Q: The target is Sperm-associated antigen 1-like, from Euteleostomi, and the binder is a small two-helix protein.
Target sequence: MDATALTEREKVLVASREKDKGNEAFKANDYEEAVLYYTRSLSVLPTVAGYNNRAQSEIKLQHWHNALNDCQKVLEMEPDNMKALLRRATVLEQQGNYQNAAEDLRNVLQTEPQNITATV
Starting binder sequence: MDDDDDDEFIEQLAEMFIRLAERMMKIVKRNEKEDDGDPDRREEAEEAFEIIFIIAIILIAILQ

A model of the two together, with the target as the first chain:
């Protein structure tokens, strides 16, 4: 069977199942396993949720470069994504780059307060 | 779980707040022991304080 022949509906289902496996690994504090499942999910369907979840797992592993790359992928897709801004700010703060971390947090603030609660 | 989890967003903000507050306390203790405020240490403290202030504002906005 040709895997490249998957319908978009099938891609959504497969990516969702792999992401759920990543979420289970994340809850068990197995962040390396979580990254593997999120990577499988993203290989089927690149999604904001997949990149955001992998970024968070990479942050837990202190893999700052990988986390930054995933945050940047989210922000290319959704420039005002609150979780990605917060996660990039977290990485920058951990690296001592407070000025750029503050800028990301100011961008969270510039979003309307109602959007902050709705996005979260 | 999912990146839509509101509790995780607030938790991450709180964790950053705590880390920076602890860092500011260390800077204050170091300044008491050694000498007048080093311009670089003063700048670091001001930058950390700015982040703490922004986090507080974001948390207030969420709770409204």
């Amino acid at each position: 069977m040709d895997a490249t022949a998957l319908t978009e509906r099938e891609k959504v289902l497969v990516a969702s199942r792999e992401k759920d496996k990543g979420n289970e690994a994340f809850k068990a504090n197995d962040y390396e396993e979580a990254v593997l499942y999120y990577t499988r999910s993203l290989s089927v369907l690149p999604t904001v949720a997949g990149y955001n979840n992998r970024a968070q797992s990479e942050i837990k592993l202190q893999h700052w470069h990988n986390a930054l790359n995933d945050c940047q992928k989210v922000l290319e897709m959704e420039p005002d994504n609150m979780k990605a801004l917060l996660r990039r700010a977290t990485v920058l703060e951990q690296q001592g780059n407070y000025q750029n971390a503050a800028e990301d947090l100011r961008n969270v603030l510039q979003t309307e307060p109602q959007n902050i609660t709705a996005t979260v | 779980m999912d990146d839509d989890d509101d509790d995780e967003f607030i938790e991450q903000l709180a964790e950053m707040f705590i880390r920076l507050a602890e860092r500011m306390m260390k800077i204050v203790k170091r300044n008491e022991k050694e000498d007048d405020g080093d311009p670089d240490r003063r700048e670091e403290a001001e930058e950390a304080f700015e982040i703490i202030f922004i986090i507080a504002i974001i948390l207030i906005a969420i709770l409204q």
Every structure and every binding result discussed here is computed, not measured in a laboratory. Trial 1 replaces three binder residues: Met1→Pro in the leading loop, Phe9→Met in helix 1 and Glu44→Arg in helix 2. What happens?

A: Computed binding holds about steady, so the starting design remains the incumbent. Binder Phe9 lies against target Met82, Lys83, Leu86 and Val120; Met9 keeps only Met82 and Leu86. Glu44 rests on target Tyr98, while Arg44 has no steady contact. Pro1 settles against target Asn23. Elsewhere, binder Arg23 lets go of Tyr98 as Glu47 gains a hydrogen bond to it. One inference is that these losses and gains roughly cancel, but the trial cannot separate the three replacements.

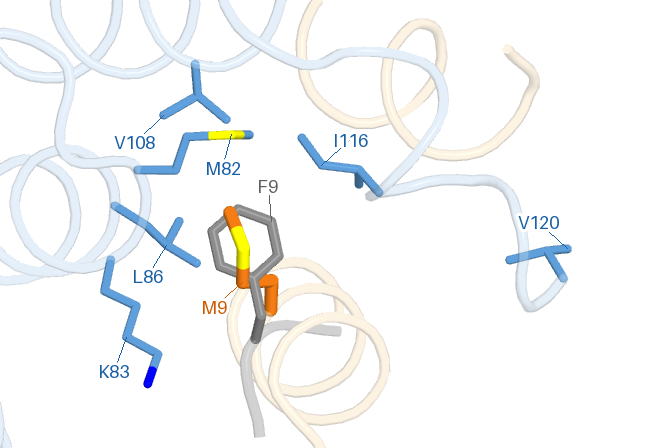
Close-up of Phe9→Met, with the old side chain gray, the new one orange and target Met82, Lys83, Leu86, Val108, Ile116 and Val120 in blue. Dashes in these pictures mark polar contacts in a single prediction; the description keeps to bonds found in a majority of the models.

Q: Trial 2 goes back to the starting design and makes Asp3→Arg in helix 1, with Glu44→Asp and Ile54→Thr in helix 2. How does it fare?

A: Computed binding goes down sharply, and the incumbent stays. Before the change, the backbone of binder Asp3 hydrogen-bonds to target Lys83, Glu44 touches Tyr98, and Ile54 sits among target Ala102, Leu105 and Leu109. The variant has no reliable predicted pose, so its new contacts cannot be read. Thr54 is smaller and more polar than isoleucine, which may suit that greasy patch poorly, but nothing here isolates it from the other two replacements.

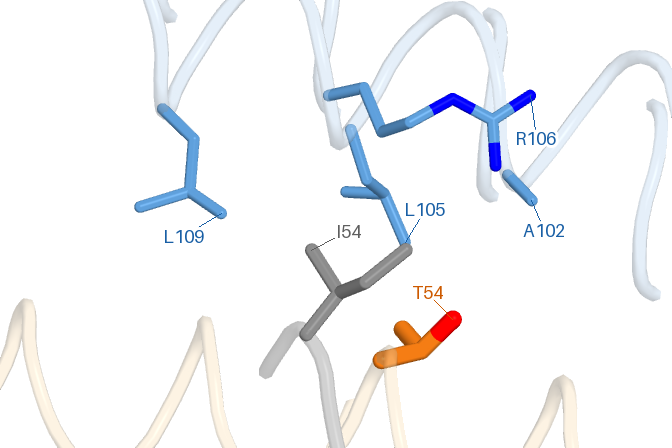
Close-up of Ile54→Thr, the variant laid onto the earlier design's pose, with target Ala102, Leu105, Arg106 and Leu109.

Q: Trial 3 makes a single replacement in helix 1, Arg23→Glu. What does reversing that charge do?

A: It sends computed binding down sharply, so Arg23 stays. In the incumbent, Arg23 both hydrogen-bonds to target Tyr98 and lies against it. With Glu23 the model offers no dependable pose. A negative charge may be unwelcome here because target Glu93, which also carries one, is part of the neighboring surface; that is an inference, since no new contacts are available to support it.

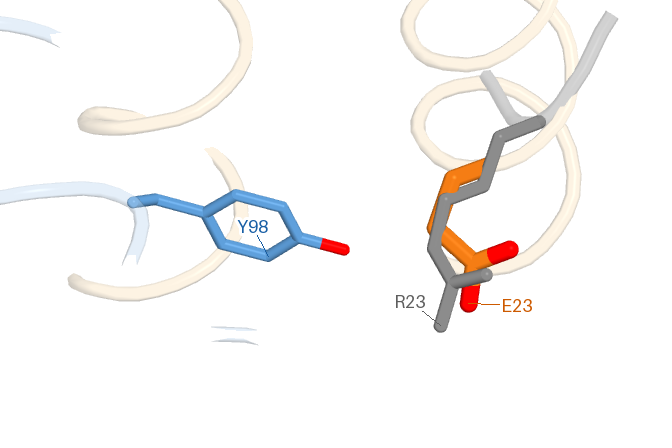
Close-up of Arg23→Glu, with target Tyr98.

Q: Trial 4 is also a single replacement in helix 1: Gln12→Glu. The two side chains are similar in size, but glutamate is charged. Does that matter?

A: Computed binding goes up by a large margin, and Glu12 is carried forward in the new incumbent. Gln12 touches only target Leu86. Glu12 keeps that contact, reaches Arg87 with a salt bridge and hydrogen-bonds to Gln56. The likely reason is the charge, which pairs with the positive Arg87. Binder Phe9 also gains target Ile116. Arg23 loses its contacts with Tyr98, so those contacts are evidently not essential to a strong prediction.

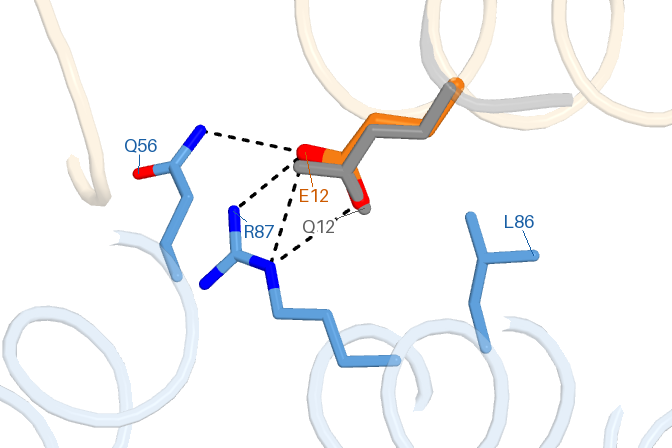
Close-up of Gln12→Glu, with target Gln56, Leu86 and Arg87.

Q: On the Glu12 design, trial 5 makes Leu13→Gln, next door in helix 1. What is the result?

A: Computed binding drops steeply, and Leu13 is kept. Leu13 lies against target Leu86, one hydrophobic side chain on another. Gln13 is similar in length but polar, and the variant has no trustworthy pose. The plain inference is that a polar group is a poor partner for Leu86 at this spot.

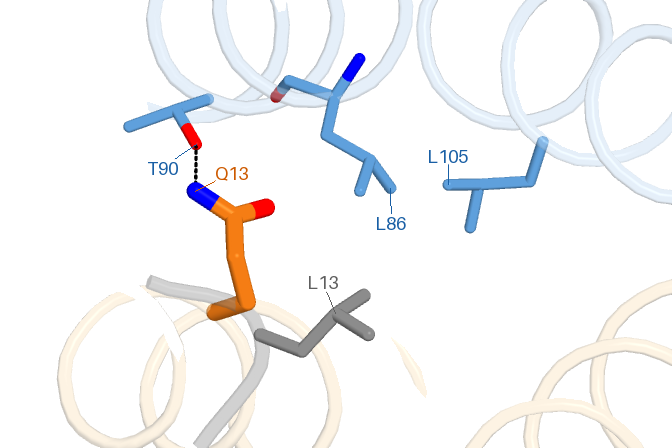
Close-up of Leu13→Gln, with target Leu86, Thr90 and Leu105.

Q: Trial 6 returns to position 9 in helix 1, this time with Phe9→Leu alone. Is another hydrophobic residue enough?

A: Not by this prediction: computed binding falls a long way, and Phe9 stays. Phe9 touches target Met82, Lys83, Leu86 and Ile116, whereas Leu9 holds only Lys83 and Leu86. Binder Arg23 regains Tyr98 and Ile54 gains Leu109, yet these do not make up the difference. Leucine is smaller than phenylalanine, so it probably fills less of the space between Met82 and Ile116.

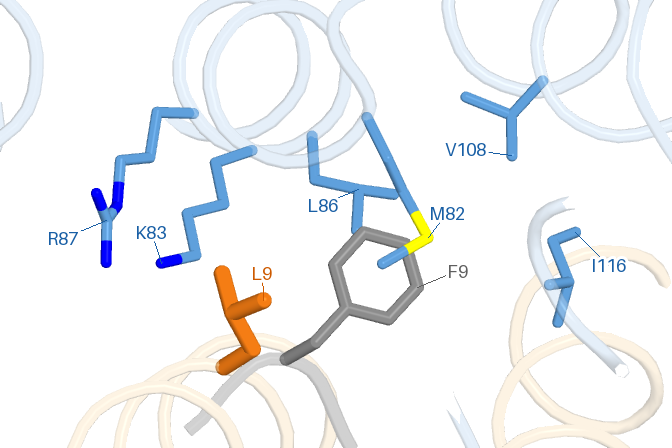
Close-up of Phe9→Leu, with target Met82, Lys83, Leu86, Arg87, Val108 and Ile116.

Q: Trial 7 combines Leu13→Gln and Ala14→Leu in helix 1 with Ile54→Leu in helix 2. What comes of the set?

A: Computed binding again goes down sharply, leaving the incumbent in place. Here there is a pose to read, and it is shifted. Gln13 still touches target Leu86 and adds a hydrogen bond to Thr90. Position 14 has no steady target contact before or after. Leu54 keeps Ala102, Leu105 and Arg106 and adds Leu109. Meanwhile binder Phe9 loses Met82 and Ile116, and Glu8 trades its salt bridge with Arg87 for one with Lys60. The shift may cost more than the new contacts return. Gln13 also does badly alone, but the shares of the other two are unknown.

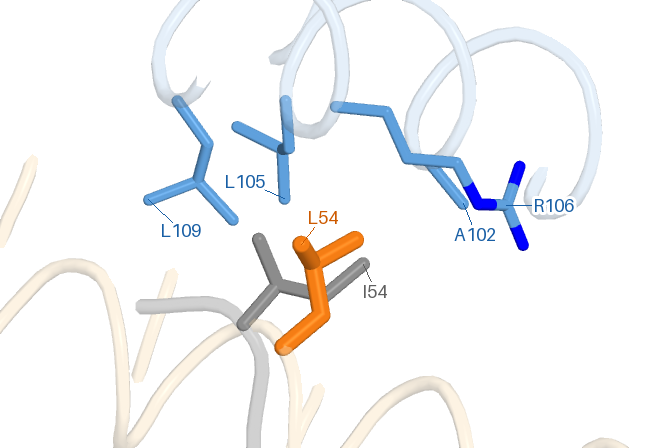
Close-up of Ile54→Leu, with target Ala102, Leu105, Arg106 and Leu109.

Q: Trial 8 makes Leu13→Gln and Met16→Ala in helix 1, plus Glu47→Gln in helix 2. And this one?

A: Down sharply in computed binding, so none of the three is adopted. In the incumbent, Leu13 meets target Leu86, Met16 lies across Ala89, Thr90 and Glu93, and Glu47 rests on Tyr98. The variant yields no pose worth reading. Gln13 alone is already enough for a large fall, and Ala16, being much smaller than methionine, may add to it. That second part remains untested on its own.

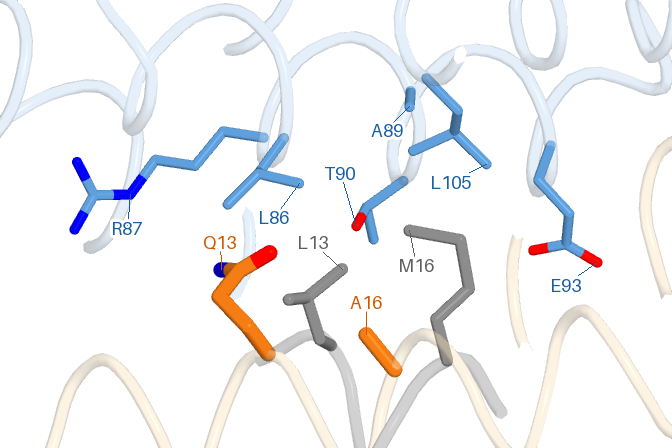
Close-up of Met16→Ala and Leu13→Gln, with target Leu86, Arg87, Ala89, Thr90, Glu93 and Leu105.

Q: Trial 9 makes Arg19→Val in helix 1. What does losing that charge do?

A: Computed binding goes down sharply, and Arg19 remains. Arg19 forms a salt bridge with target Glu93 and also touches Gln94. Valine is short and uncharged, so it cannot form that salt bridge, which is the probable reason for the fall. The model gives no firm pose for the variant.

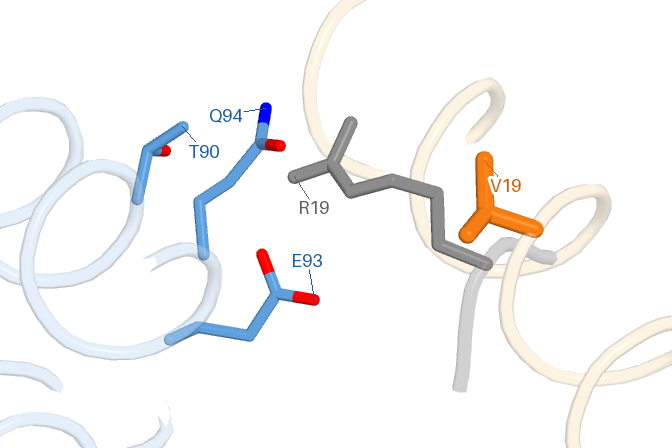
Close-up of Arg19→Val, the variant laid onto the earlier design's pose, with target Thr90, Glu93 and Gln94.

Q: Trial 10 tests Asp3→Arg by itself, near the start of helix 1. Where does that leave the design?

A: Roughly level: computed binding barely moves, and the incumbent keeps Asp3. In the current pose Asp3 has no steady contact with the target. Arg3 gains hydrogen bonds to target Asn23, Tyr38, Asn53 and Gln56, but it also comes close to Arg87, another positive charge. That repulsion may offset the new bonds. A long list of contacts does not guarantee a better prediction.

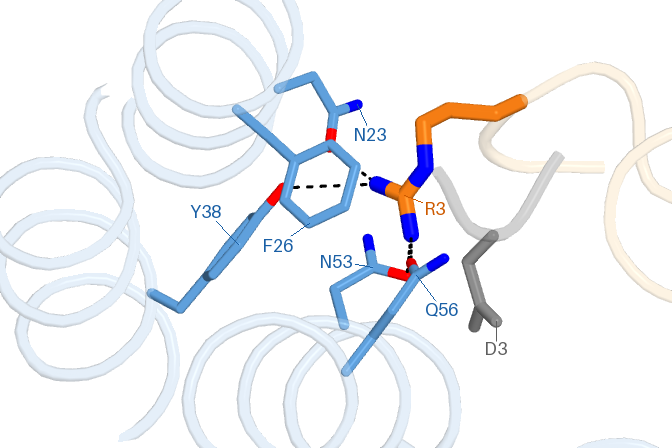
Close-up of Asp3→Arg, the old binder laid onto the new pose, with target Asn23, Phe26, Tyr38, Asn53 and Gln56.

Q: Trial 11 makes Asp3→Glu and Phe9→Leu in helix 1, and Ile62→Phe near the end of helix 2. How does the trio do?

A: Computed binding goes down by a large margin; the incumbent is unchanged. Neither Asp3 nor Glu3 holds a steady target contact. Leu9 again keeps target Lys83 and Leu86 but gives up Met82 and Ile116. Ile62 touches Pro113, and its backbone hydrogen-bonds to Thr117; Phe62 turns up against Met82 instead. The smaller Leu9 is a likely contributor, as it falls just as clearly alone, but the effect of Phe62 cannot be separated.

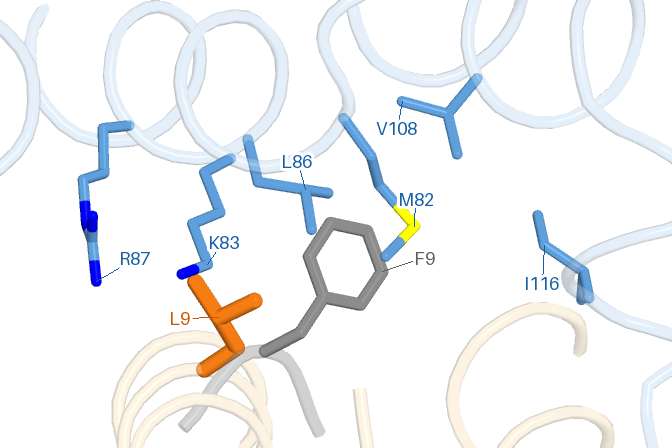
Close-up of Phe9→Leu, with target Met82, Lys83, Leu86, Arg87, Val108 and Ile116.

Q: Trial 12 revisits position 19 in helix 1 with Arg19→Ser, a small polar residue. Does polarity help?

A: Computed binding still goes down sharply, and Arg19 is retained. Ser19 only grazes target Glu93 and Gln94. Binder Arg23 swings into service, making a salt bridge with Glu93 and a hydrogen bond to its backbone, while Leu20 loses Tyr98. The inference is that serine, short and neutral, cannot replace arginine's charge, and that Arg23 does not fully cover for it.

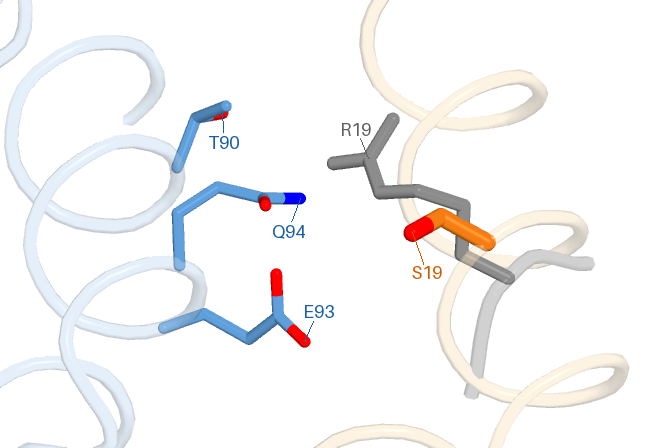
Close-up of Arg19→Ser, with target Thr90, Glu93 and Gln94.

Q: Trial 13 makes Asp35→Gly in the loop between the helices, with Glu47→Gln and Ala48→Ile in helix 2. What is the verdict?

A: Computed binding goes up, plainly though not hugely, and all three replacements join Glu12 in the new incumbent. Position 35 has no steady target contact before or after. Position 47 touches target Tyr98 as either glutamate or glutamine. The visible change is at 48, where alanine just skims Tyr98 and isoleucine rests firmly against it. A larger hydrophobic side chain beside that aromatic ring is a reasonable explanation, but the three come as a package and none can claim the gain.

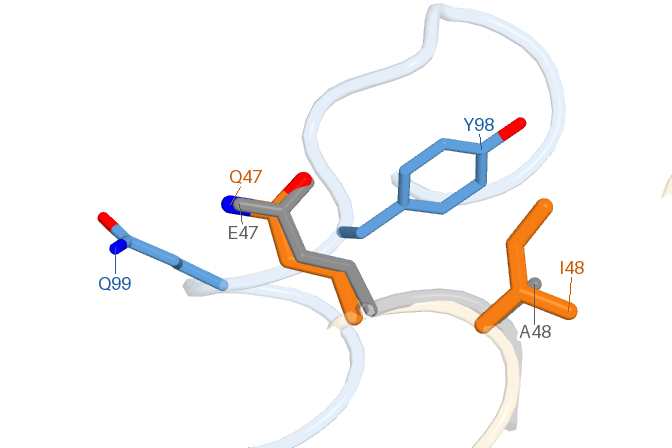
Close-up of Glu47→Gln and Ala48→Ile, with target Tyr98 and Gln99.

Q: Working from that design, trial 14 makes three replacements in helix 1: Asp5→Glu, Phe9→Leu and Leu13→Gln. What follows?

A: A sharp fall in computed binding, so all three are dropped. Asp5 forms a salt bridge with target Lys83, Phe9 spans Met82, Lys83, Leu86 and Ile116, and Leu13 meets Leu86. The variant has no reliable pose. Leu9 and Gln13 each bring a large fall alone in the earlier Glu12 design, so weakened hydrophobic contact is the likely theme; this trial says nothing certain about Glu5.

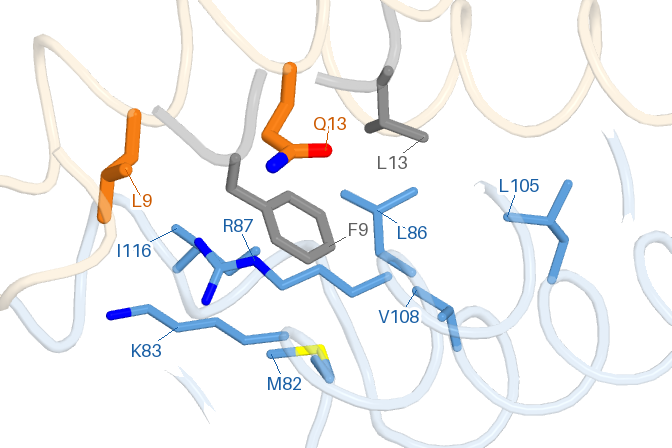
Close-up of Phe9→Leu and Leu13→Gln, the variant laid onto the earlier design's pose, with target Met82, Lys83, Leu86, Arg87, Leu105, Val108 and Ile116.

Q: Trial 15 makes Glu8→Lys, Leu13→Asn and Arg19→Leu, all in helix 1. How does computed binding respond?

A: It goes down sharply, and the incumbent stands. Glu8 hydrogen-bonds to target Gln56 and forms a salt bridge with Arg87; Leu13 touches Leu86; Arg19 pairs with Glu93. No dependable pose emerges to show what replaces these. On charge alone, Lys8 would face Arg87 with a like charge and Leu19 would lose the partner for Glu93, while Asn13 puts a polar group by Leu86. Any of these could hurt, and the trial does not rank them.

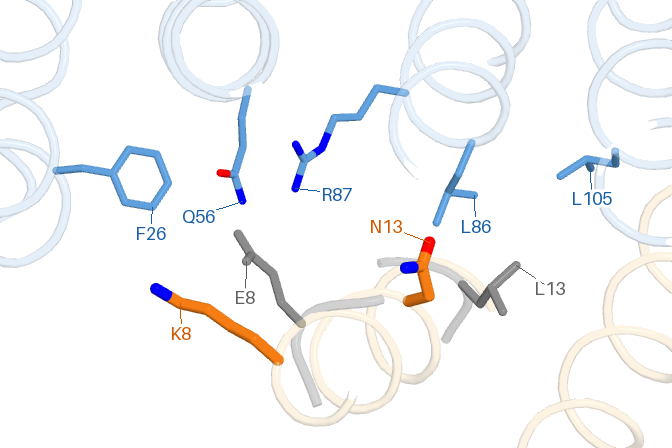
Close-up of Glu8→Lys and Leu13→Asn, the variant laid onto the earlier design's pose, with target Phe26, Gln56, Leu86, Arg87 and Leu105.

Q: Trial 16 returns to position 12 in helix 1, with Glu12→Tyr. Can a large aromatic residue take over?

A: Computed binding goes down, though less drastically than in many other trials, and Glu12 stays. Tyr12 still touches target Leu86 and Arg87 and hydrogen-bonds to Arg87, but the salt bridge with Arg87 and the hydrogen bond to Gln56 are gone. Binder Phe9 also loses Lys83, and Ile62 loses Ile116. The likely reason is that tyrosine is neutral and cannot supply the negative charge Arg87 pairs with.

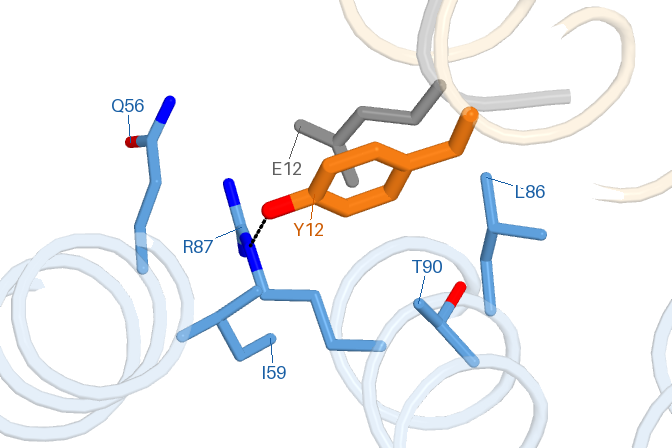
Close-up of Glu12→Tyr, with target Gln56, Ile59, Leu86, Arg87 and Thr90.

Q: Trial 17 isolates Asp5→Glu in helix 1. Does one more carbon in the side chain change anything?

A: Very little: computed binding stays about level, and the incumbent keeps Asp5. Either residue lies against target Lys83 and forms a salt bridge with it. The one listed loss is distant, between binder Ile62 and target Ile116. Because both side chains carry the same negative charge, it makes sense that they are nearly interchangeable.

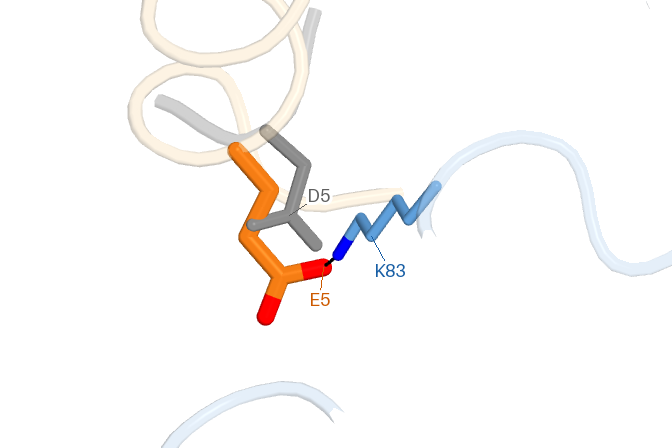
Close-up of Asp5→Glu, with target Lys83.

Q: Trial 18 makes Ile51→Ala in helix 2, cutting back a hydrophobic side chain. What does that cost?

A: Almost nothing in the prediction: computed binding is about unchanged, and Ile51 stays in the incumbent. Ile51 touches target Tyr98 and Ala102, while Ala51 only brushes Ala102 and Leu105. Other binder residues pick up contacts: Met16 with Leu105, Gln47 with Gln99 and Glu50 with Ala102. These may compensate for the smaller side chain.

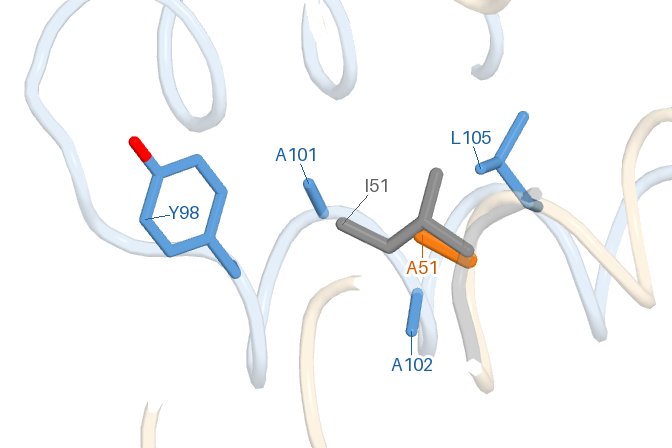
Close-up of Ile51→Ala, with target Tyr98, Ala101, Ala102 and Leu105.

Q: Which design is best at the end, and how does it differ from the start?

A: The incumbent from trial 13 is the overall best. It carries Gln12→Glu, Asp35→Gly, Glu47→Gln and Ala48→Ile, and its computed binding is far above that of the starting design, with a confidently predicted interface.
Final binder sequence: MDDDDDDEFIEELAEMFIRLAERMMKIVKRNEKEGDGDPDRREEAEQIFEIIFIIAIILIAILQ

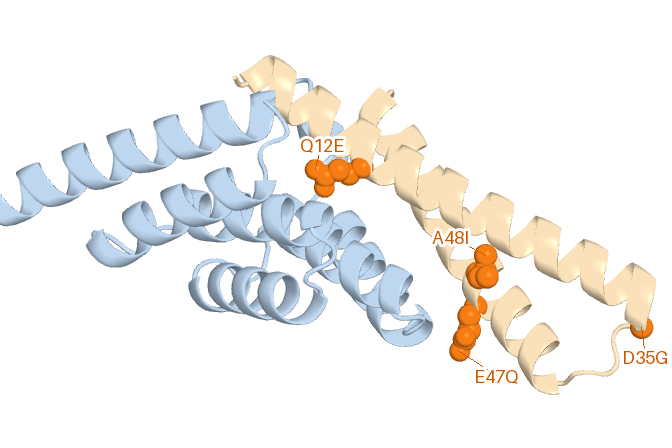
The whole final complex, with the target pale blue, the binder pale orange and the side chains that differ from the start shown as orange spheres.

Q: So what does this target want from a binder?

A: The predictions favor a helix 1 that alternates greasy contacts with well-placed charges. Position 9 wants a bulky hydrophobic side chain: phenylalanine reaches target Met82, Leu86 and Ile116, and leucine falls short. Methionine holds level, but only in a mixed trial on the starting design. Position 13 wants leucine against Leu86; glutamine fails alone, and asparagine appears only in a losing combination.

The charges should answer the target's own. Position 12 favors glutamate, facing Arg87 and Gln56, over both glutamine and tyrosine. Position 5 accepts aspartate or glutamate opposite Lys83. Position 19 wants arginine for Glu93, since neither valine nor serine substitutes. Position 23 should not become glutamate, although the arginine's contact with Tyr98 is dispensable. Glutamate at position 8 fits Arg87 and Gln56, but its swap to lysine is never tested alone.

Helix 2 supplies a mostly hydrophobic face toward Tyr98, Ala102, Leu105 and Leu109. Isoleucine at 48 looks helpful beside Tyr98, with the caution that it arrives alongside two other replacements. Position 51 tolerates alanine, so not every contact there is critical. Positions 16, 54 and 62 also touch the target, but their replacements are tried only in groups, so keeping Met16, Ile54 and Ile62 is the cautious choice, not a proven need.

What to avoid, then, is a polar side chain against Leu86, a shrunken one at position 9, and a lost or reversed charge where the target offers an opposite partner. New contacts alone are a weak guide: Arg3 gains several hydrogen bonds near Arg87 without any predicted benefit.